Nanobody variants against a KTSC domain-containing protein

The surface covered by our nanobody was a patch of helices and loops on a KTSC domain-containing protein from Bacteroidota. It was rich in tryptophan and phenylalanine, with an arginine, a lysine and a few other polar side chains among the rings.

The target sequence was: MQQFTQQQINEALAKIETLDHYTMCRYWRFAPAGTEIYFRNDLPTGEAFKNRLFNHFGGFTPEISKSIGWG

The starting nanobody was: QGQLVESGGGLVQPGGSLRLSCADAGDDLSIYFTAWYRQAPGKERELVARIDPGGDTDYADFVKGRFTISRDNAKSTLYLQMNSLKPEDTAMYYCARLDPGPNRTLYWGQGTRVTVSA

Backbone model:
């Protein structure tokens, strides 16, 4: 399991607040390289990412789903 | 902890219909990528249909418009409406959920049996 410093966690929390809706959906579907910290349920970054995507933005829309595709 | 539970299988004549259901008692299926798979005796498990959190669907070629995957977000329930059933559709049908991220894990239910015969 990849280890993250507290500085990395703090920077990721700040970064999450800048992500747009489409980008967060793409991350959720594909988990591209470099996004591992956003999916750590044992870190505050995992909850923050999920909360912004599903509570702030309301989750996937049909338009975003079609645009992203199944890969 | 979630556990996927399928229901709605049974014995049906060719041309008949069945509606399969899948629920997760411990989790909200609406935020996950979910799917139906099937496995006939002696064959490998194969994708039937899948749906993403935004409602976008994808079907195996053999479905040919006969099956419809859907989800009721309020009930956290996944469905497979199966019409125009054929004997080759006889299989154990499994609900599946893919957890997102690099530790992606595909969870399966125990399955529900569908038998299509005269």
């Amino acid at each position: 399991m990849q280890q993250f410093t507290q500085q990395q966690i703090n920077e990721a929390l700040a970064k999450i607040e800048t992500l747009d809706h489409y980008t967060m959906c793409r991350y959720w579907r594909f988990a591209p390289a470099g996004t591992e910290i956003y999916f750590r349920n044992d870190l505050p970054t995992g909850e923050a990412f999920k909360n912004r995507l599903f509570n702030h933005f309301g989750g996937f829309t049909p338009e975003i789903s079609k645009s992203i595709g199944w890969g | 902890q979630g556990q996927l539970v399928e229901s709605g299988g049974g014995l049906v004549q060719p041309g008949g219909s069945l509606r399969l259901s899948c629920a997760d008692a411990g989790d909200d299926l609406s935020i996950y990528f979910t799917a139906w798979y099937r496995q006939a005796p002696g064959k490998e498990r194969e994708l039937v249909a899948r749906i993403d959190p935004g409602g976008d669907t994808d079907y195996a070629d053999f479905v040919k418009g006969r099956f419809t995957i859907s989800r009721d977000n309020a009930k956290s329930t996944l469905y497979l409406q199966m019409n125009s059933l054929k004997p080759e559709d006889t299989a154990m049908y499994y609900c599946a959920r893919l957890d997102p991220g690099p530790n992606r894990t595909l969870y399966w239910g125990q399955g529900t049996r569908v038998t299509v015969s005269a």

All structures and effects described here were computed, and none was measured by experiment. Residues are numbered sequentially along each chain, with no antibody scheme.

At the outset, the nanobody's CDR1 lay against target Trp28, Arg29, Phe54, Phe60 and Trp70. CDR2 gathered around target Trp70 and formed salt bridges to Arg29 and Lys66, while CDR3 reached across to target Glu36 and Phe39. Each design was made by editing the best nanobody so far, which we will call the template.

1. The first design had glutamate in place of Arg104, a CDR3 residue that hydrogen-bonded to the backbone of target Arg29. It scored above the start and became the template. The glutamate made no steady contact with the target, so the gain may have come from removing a positive charge near that arginine.

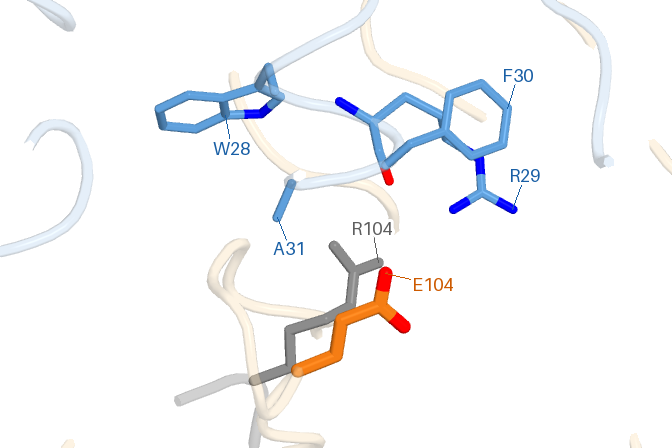
Glutamate in place of Arg104 near target Trp28, Arg29, Phe30 and Ala31, with the old side chain gray, the new one orange and target residues blue. Throughout, dashed lines are the polar contacts of just the one model drawn; the text follows the consensus of the predictions, so the two can differ.

2. Three CDR2 edits came together: glutamate in place of Asp52, glycine in place of Pro53 and tyrosine in place of Asp58. Both aspartates had touched target Trp70, Asp52 had hydrogen-bonded to target Ser65, and the proline had rested on target Phe60. The predicted effect was strongly negative. The nanobody could not be placed reliably on the target. Larger side chains and a looser backbone may have disturbed the loop, though we cannot blame any one edit.

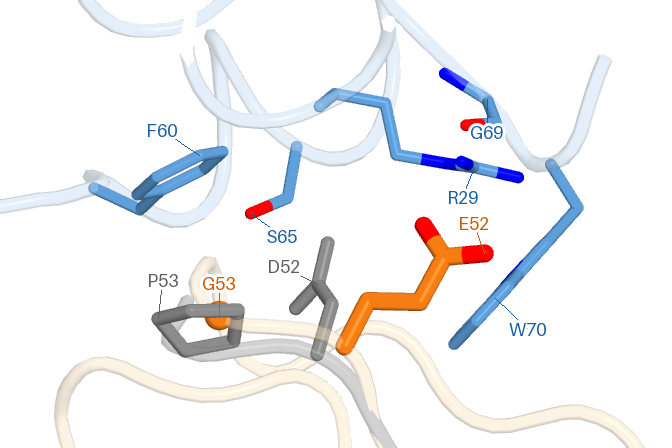
Glutamate in place of Asp52 and glycine in place of Pro53, overlaid on the template's pose, with target Arg29, Phe60, Ser65 and Trp70.

3. Next came phenylalanine in place of Ile31, alanine in place of Gly101 and phenylalanine in place of Pro102. In CDR1, Ile31 had touched target Phe54 and made a backbone hydrogen bond to target Trp28. In CDR3, Gly101 had grazed target Ala31 and Phe39, and Pro102 had met target Glu36. This design scored below the template. Phe31 still reached target Phe54 but lost the hydrogen bond, Ala101 kept its glancing contacts, and Phe102 found no steady partner. Either loss could have contributed.

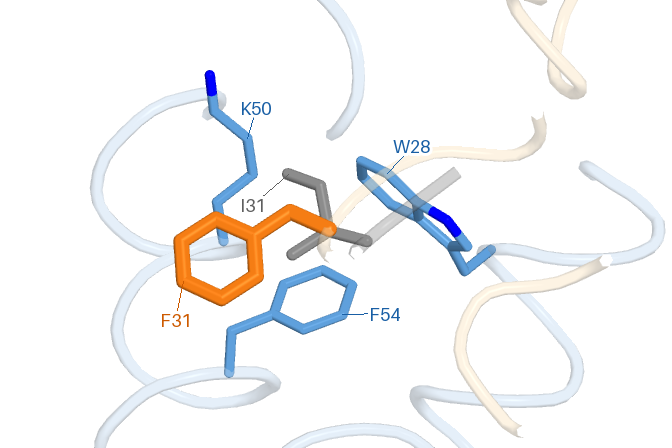
Phenylalanine in place of Ile31, with target Trp28, Lys50 and Phe54.

4. In CDR2, serine went in place of Asp56, which hydrogen-bonded to target Trp70. The predicted effect was negative. Serine also bonded to that tryptophan, so the contacts did not explain the drop. Perhaps it gave up a useful charge near target Lys66 while adding nothing in return.

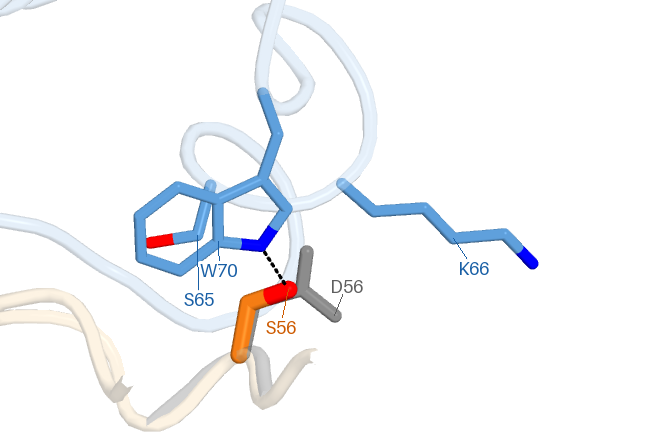
Serine in place of Asp56, with target Ser65, Lys66 and Trp70.

5. Another design put methionine in place of Gly54, where CDR2 brushed target Phe60, Thr61, Pro62 and Ser65. It scored far below the template. No dependable arrangement of the complex emerged. A long side chain probably lacked room there, or the loop needed the backbone freedom of glycine.

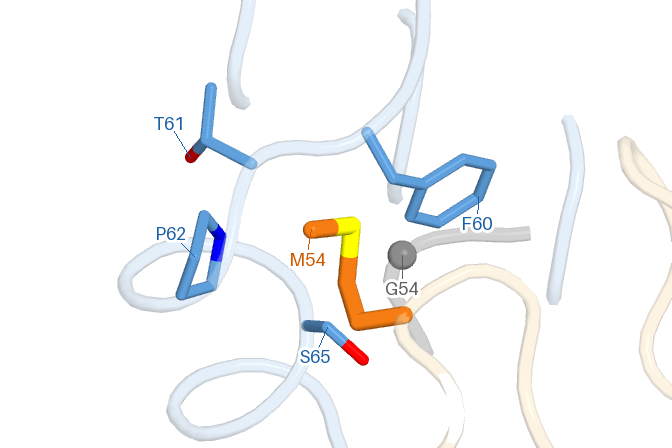
Methionine in place of Gly54, with target Phe60, Thr61, Pro62 and Ser65.

6. What about valine in place of Ile31, the residue that leaned on target Phe54 and bonded through its backbone to target Trp28? Here the predicted effect was negative. Both contacts survived, leaving no obvious explanation, although valine is one carbon smaller and may have fitted the ring less snugly.

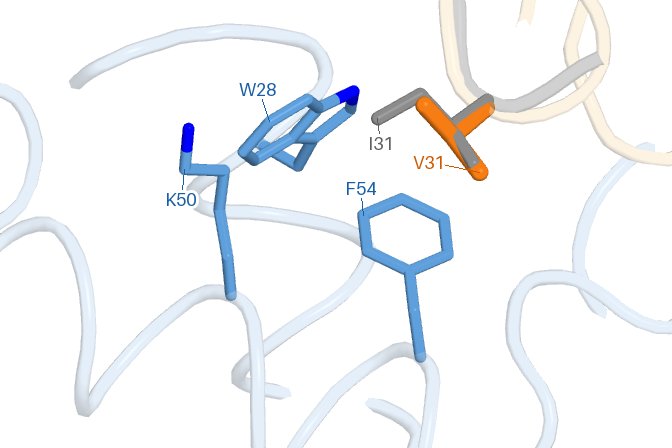
Valine in place of Ile31, with target Trp28, Lys50 and Phe54.

7. The next edit was methionine in place of Arg50, a CDR2 residue lying against target Trp70 and close to the like charge of target Arg29. The design scored below the template. Methionine kept the tryptophan contact and removed the charge. Arginine can make a cation–π interaction with an aromatic ring, and this may have outweighed any repulsion.

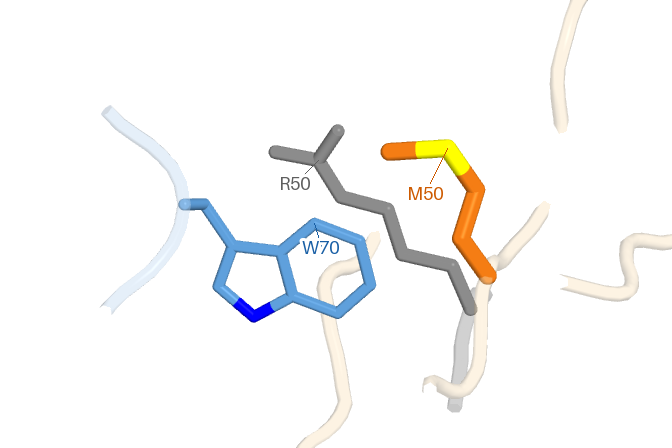
Methionine in place of Arg50, with target Trp70.

8. Back in CDR1, aspartate went in place of Phe33, whose ring sat among target Trp28, Arg29, Phe60 and Trp70. The predicted effect was negative. Asp33 kept target Arg29 and Trp70 within reach but lost the other two. Both it and the nanobody's Asp52 gained salt bridges to that arginine, and Asp56 gained contact with target Ser65. These additions apparently could not repay the cost of putting a charge among aromatic rings.

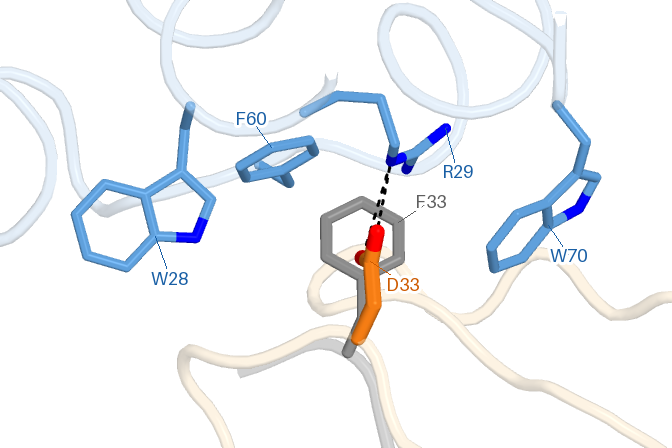
Aspartate in place of Phe33, with target Trp28, Arg29, Phe60 and Trp70.

9. This design combined valine in place of Ile31, asparagine in place of Phe33 and serine in place of Asp52. Between them, the old residues had contacted target Trp28, Arg29, Phe54, Phe60, Ser65 and Trp70. The combination scored far below the template. Its position on the target was too uncertain to assign contacts. Valine alone had already been unfavorable, and changing two more interface residues plausibly deepened the loss.

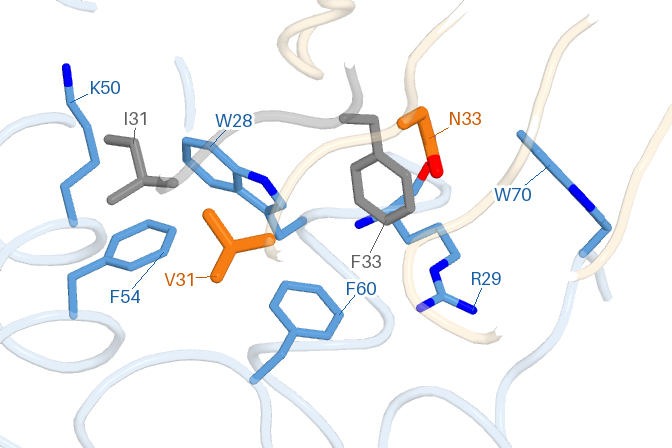
Asparagine in place of Phe33 and valine in place of Ile31, with target Trp28, Arg29, Phe54, Phe60 and Trp70.

10. Then came leucine in place of Asp56, the hydrogen-bond partner of target Trp70. The predicted effect was positive, and this design, carrying Leu56 and Glu104, became the template. Leucine gave up the hydrogen bond but settled against target Ser65, Gly69 and Trp70. Covering that patch with a branched, nonpolar side chain seemed to be worth more than the polar interaction.

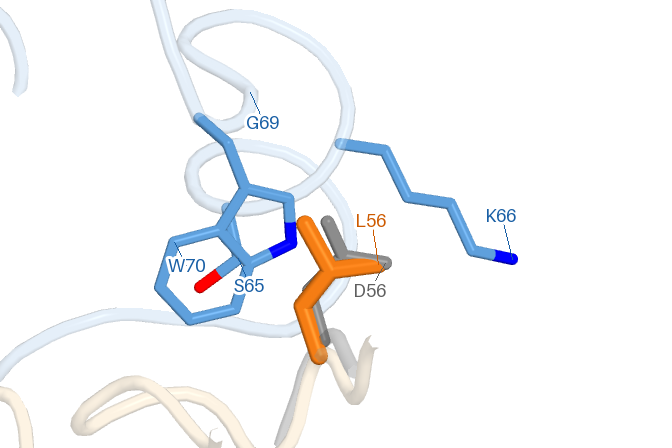
Leucine in place of Asp56, with target Ser65, Lys66, Gly69 and Trp70.

11. The same position then received arginine in place of Leu56, which had covered target Ser65, Gly69 and Trp70. That design scored below the template. Arginine touched the serine and hydrogen-bonded to its backbone but left the other two residues, and the nanobody's Gly54 lost its backbone hydrogen bond to that serine. The lost contacts probably mattered, as might a positive charge near target Lys66.

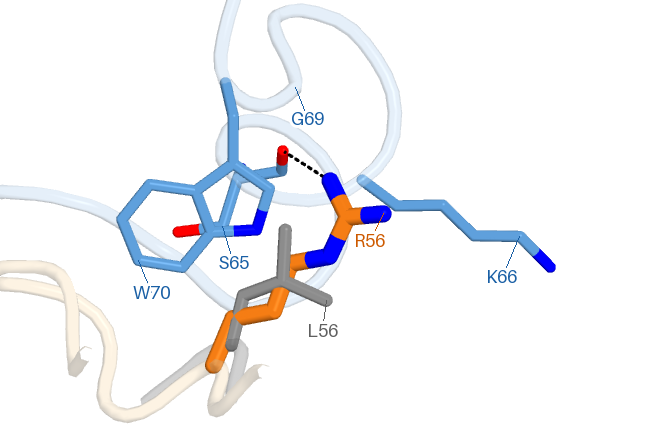
Arginine in place of Leu56, with target Ser65, Lys66, Gly69 and Trp70.

12. In CDR3, phenylalanine went in place of Gly101, which only skimmed target Ala31 and Phe39. This edit had a negative predicted effect. The new ring lay against target Phe39 and Arg40, but the nanobody's Pro102 lost touch with target Glu36. The added bulk may have pushed the loop out of position.

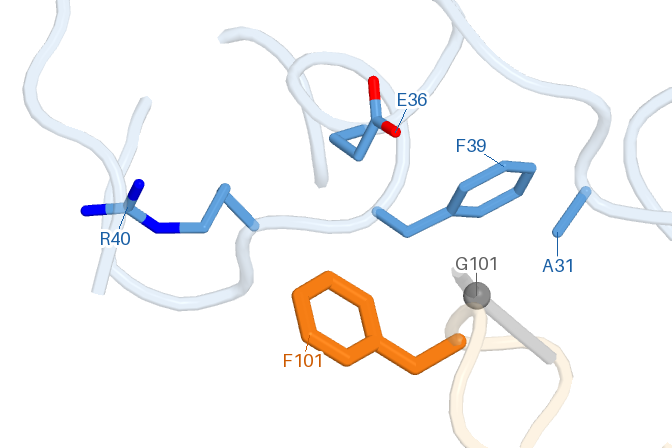
Phenylalanine in place of Gly101, with target Ala31, Glu36, Phe39 and Arg40.

13. Next was leucine in place of Asp52, which hydrogen-bonded to target Ser65 and touched target Trp70. The design scored far below the template, and its placement on the target was unreliable. Leucine's side chain can neither accept that hydrogen bond nor offset the charge of nearby target Arg29, which suggested that this site needed aspartate's polar chemistry.

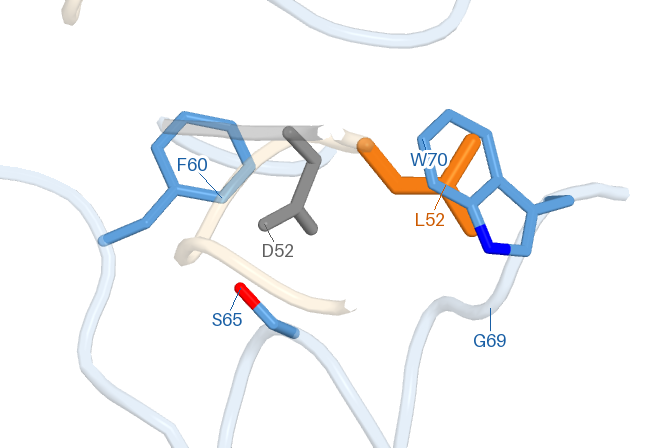
Leucine in place of Asp52, overlaid on the template's pose, with target Phe60, Ser65, Gly69 and Trp70.

14. One design changed all three loops, with isoleucine in place of Phe33, glutamate in place of Asp58 and alanine in place of Glu104. Phe33 had contacted target Trp28, Arg29, Phe60 and Trp70, Asp58 had touched target Trp70, and Glu104 had just reached target Arg29. It scored above the template and replaced it, keeping Leu56. Ile33 and Glu58 each touched only target Trp70, Ala104 had no steady partner, and Asp52 gained a salt bridge to target Arg29. A smaller nonpolar residue at position 33 may have made room for that bridge, but no edit could be credited alone.

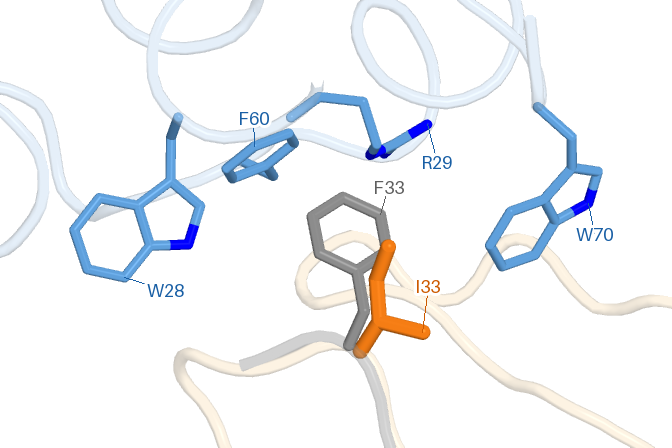
Isoleucine in place of Phe33, with target Trp28, Arg29, Phe60 and Trp70.

15. On this template, methionine again went in place of Gly54, whose backbone hydrogen-bonded to target Ser65. The predicted effect was large and negative. This time methionine contacted target Phe60, Thr61, Pro62 and Ser65, but the hydrogen bond vanished, Leu56 lost target Ser65, and Pro102 lost target Phe39. The side chain probably acted as a wedge, loosening the fit elsewhere.

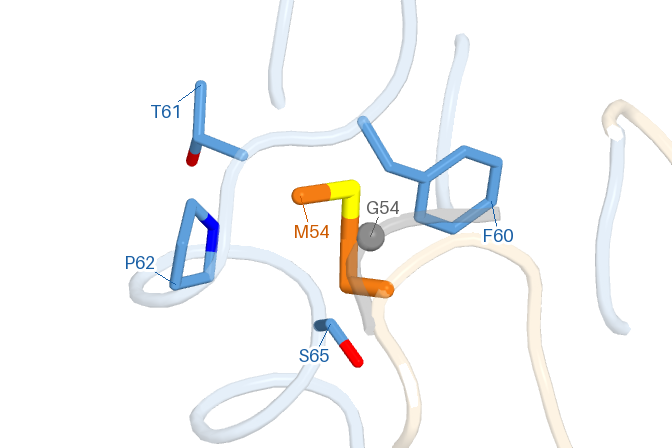
Methionine in place of Gly54, beside target Phe60, Thr61, Pro62 and Ser65.

16. Aspartate returned in place of Glu58, which rested against target Trp70. The design scored about level with the template, which stayed unchanged. Aspartate kept the contact, and the backbone of the nanobody's Thr57 gained a hydrogen bond to the same tryptophan. Either acid seemed to serve, suggesting that the gain in design 14 owed more to position 33, position 104 or both.

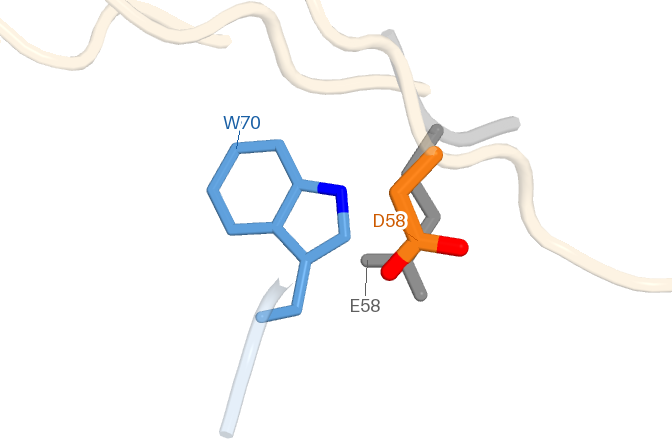
Aspartate in place of Glu58, with target Trp70.

The best overall was design 14, which differed from the start by Ile33, Leu56, Glu58 and Ala104. It scored far above the starting nanobody, though its interface was predicted with only moderate confidence.

Its sequence was: QGQLVESGGGLVQPGGSLRLSCADAGDDLSIYITAWYRQAPGKERELVARIDPGGLTEYADFVKGRFTISRDNAKSTLYLQMNSLKPEDTAMYYCARLDPGPNATLYWGQGTRVTVSA

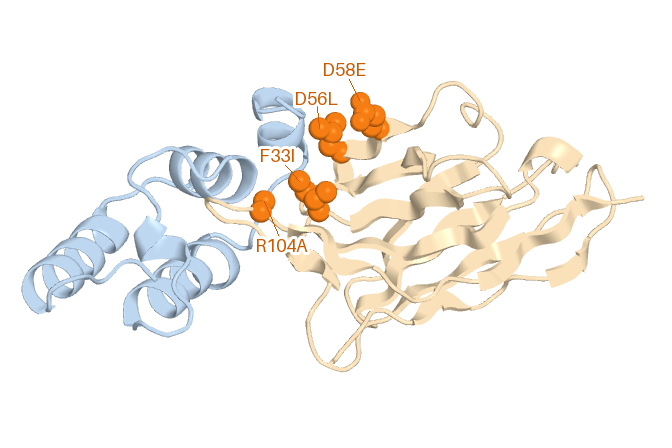
The whole final complex, with the target pale blue, the nanobody pale orange and side chains that differ from the start as orange spheres.

So what did this target want from a binder? The predictions favored a CDR2 fitted closely around target Ser65 and Trp70. On the nanobody, that meant arginine at 50 against the tryptophan, aspartate at 52 to engage target Ser65 and Arg29, glycine at 54, nonpolar leucine at 56 and either acid at 58. In CDR1, they favored isoleucine at 31 against target Trp28 and Phe54, and a nonpolar side chain at 33. The nanobody's prolines at 53, 100 and 102 lay against target aromatic rings, although none was tested alone.

The predictions argued against bulk at nanobody positions 54 and 101, arginine at 56 and 104, aspartate at 33 and the loss of Asp52. They also gave no net reward for new contacts that came with losses elsewhere in the interface.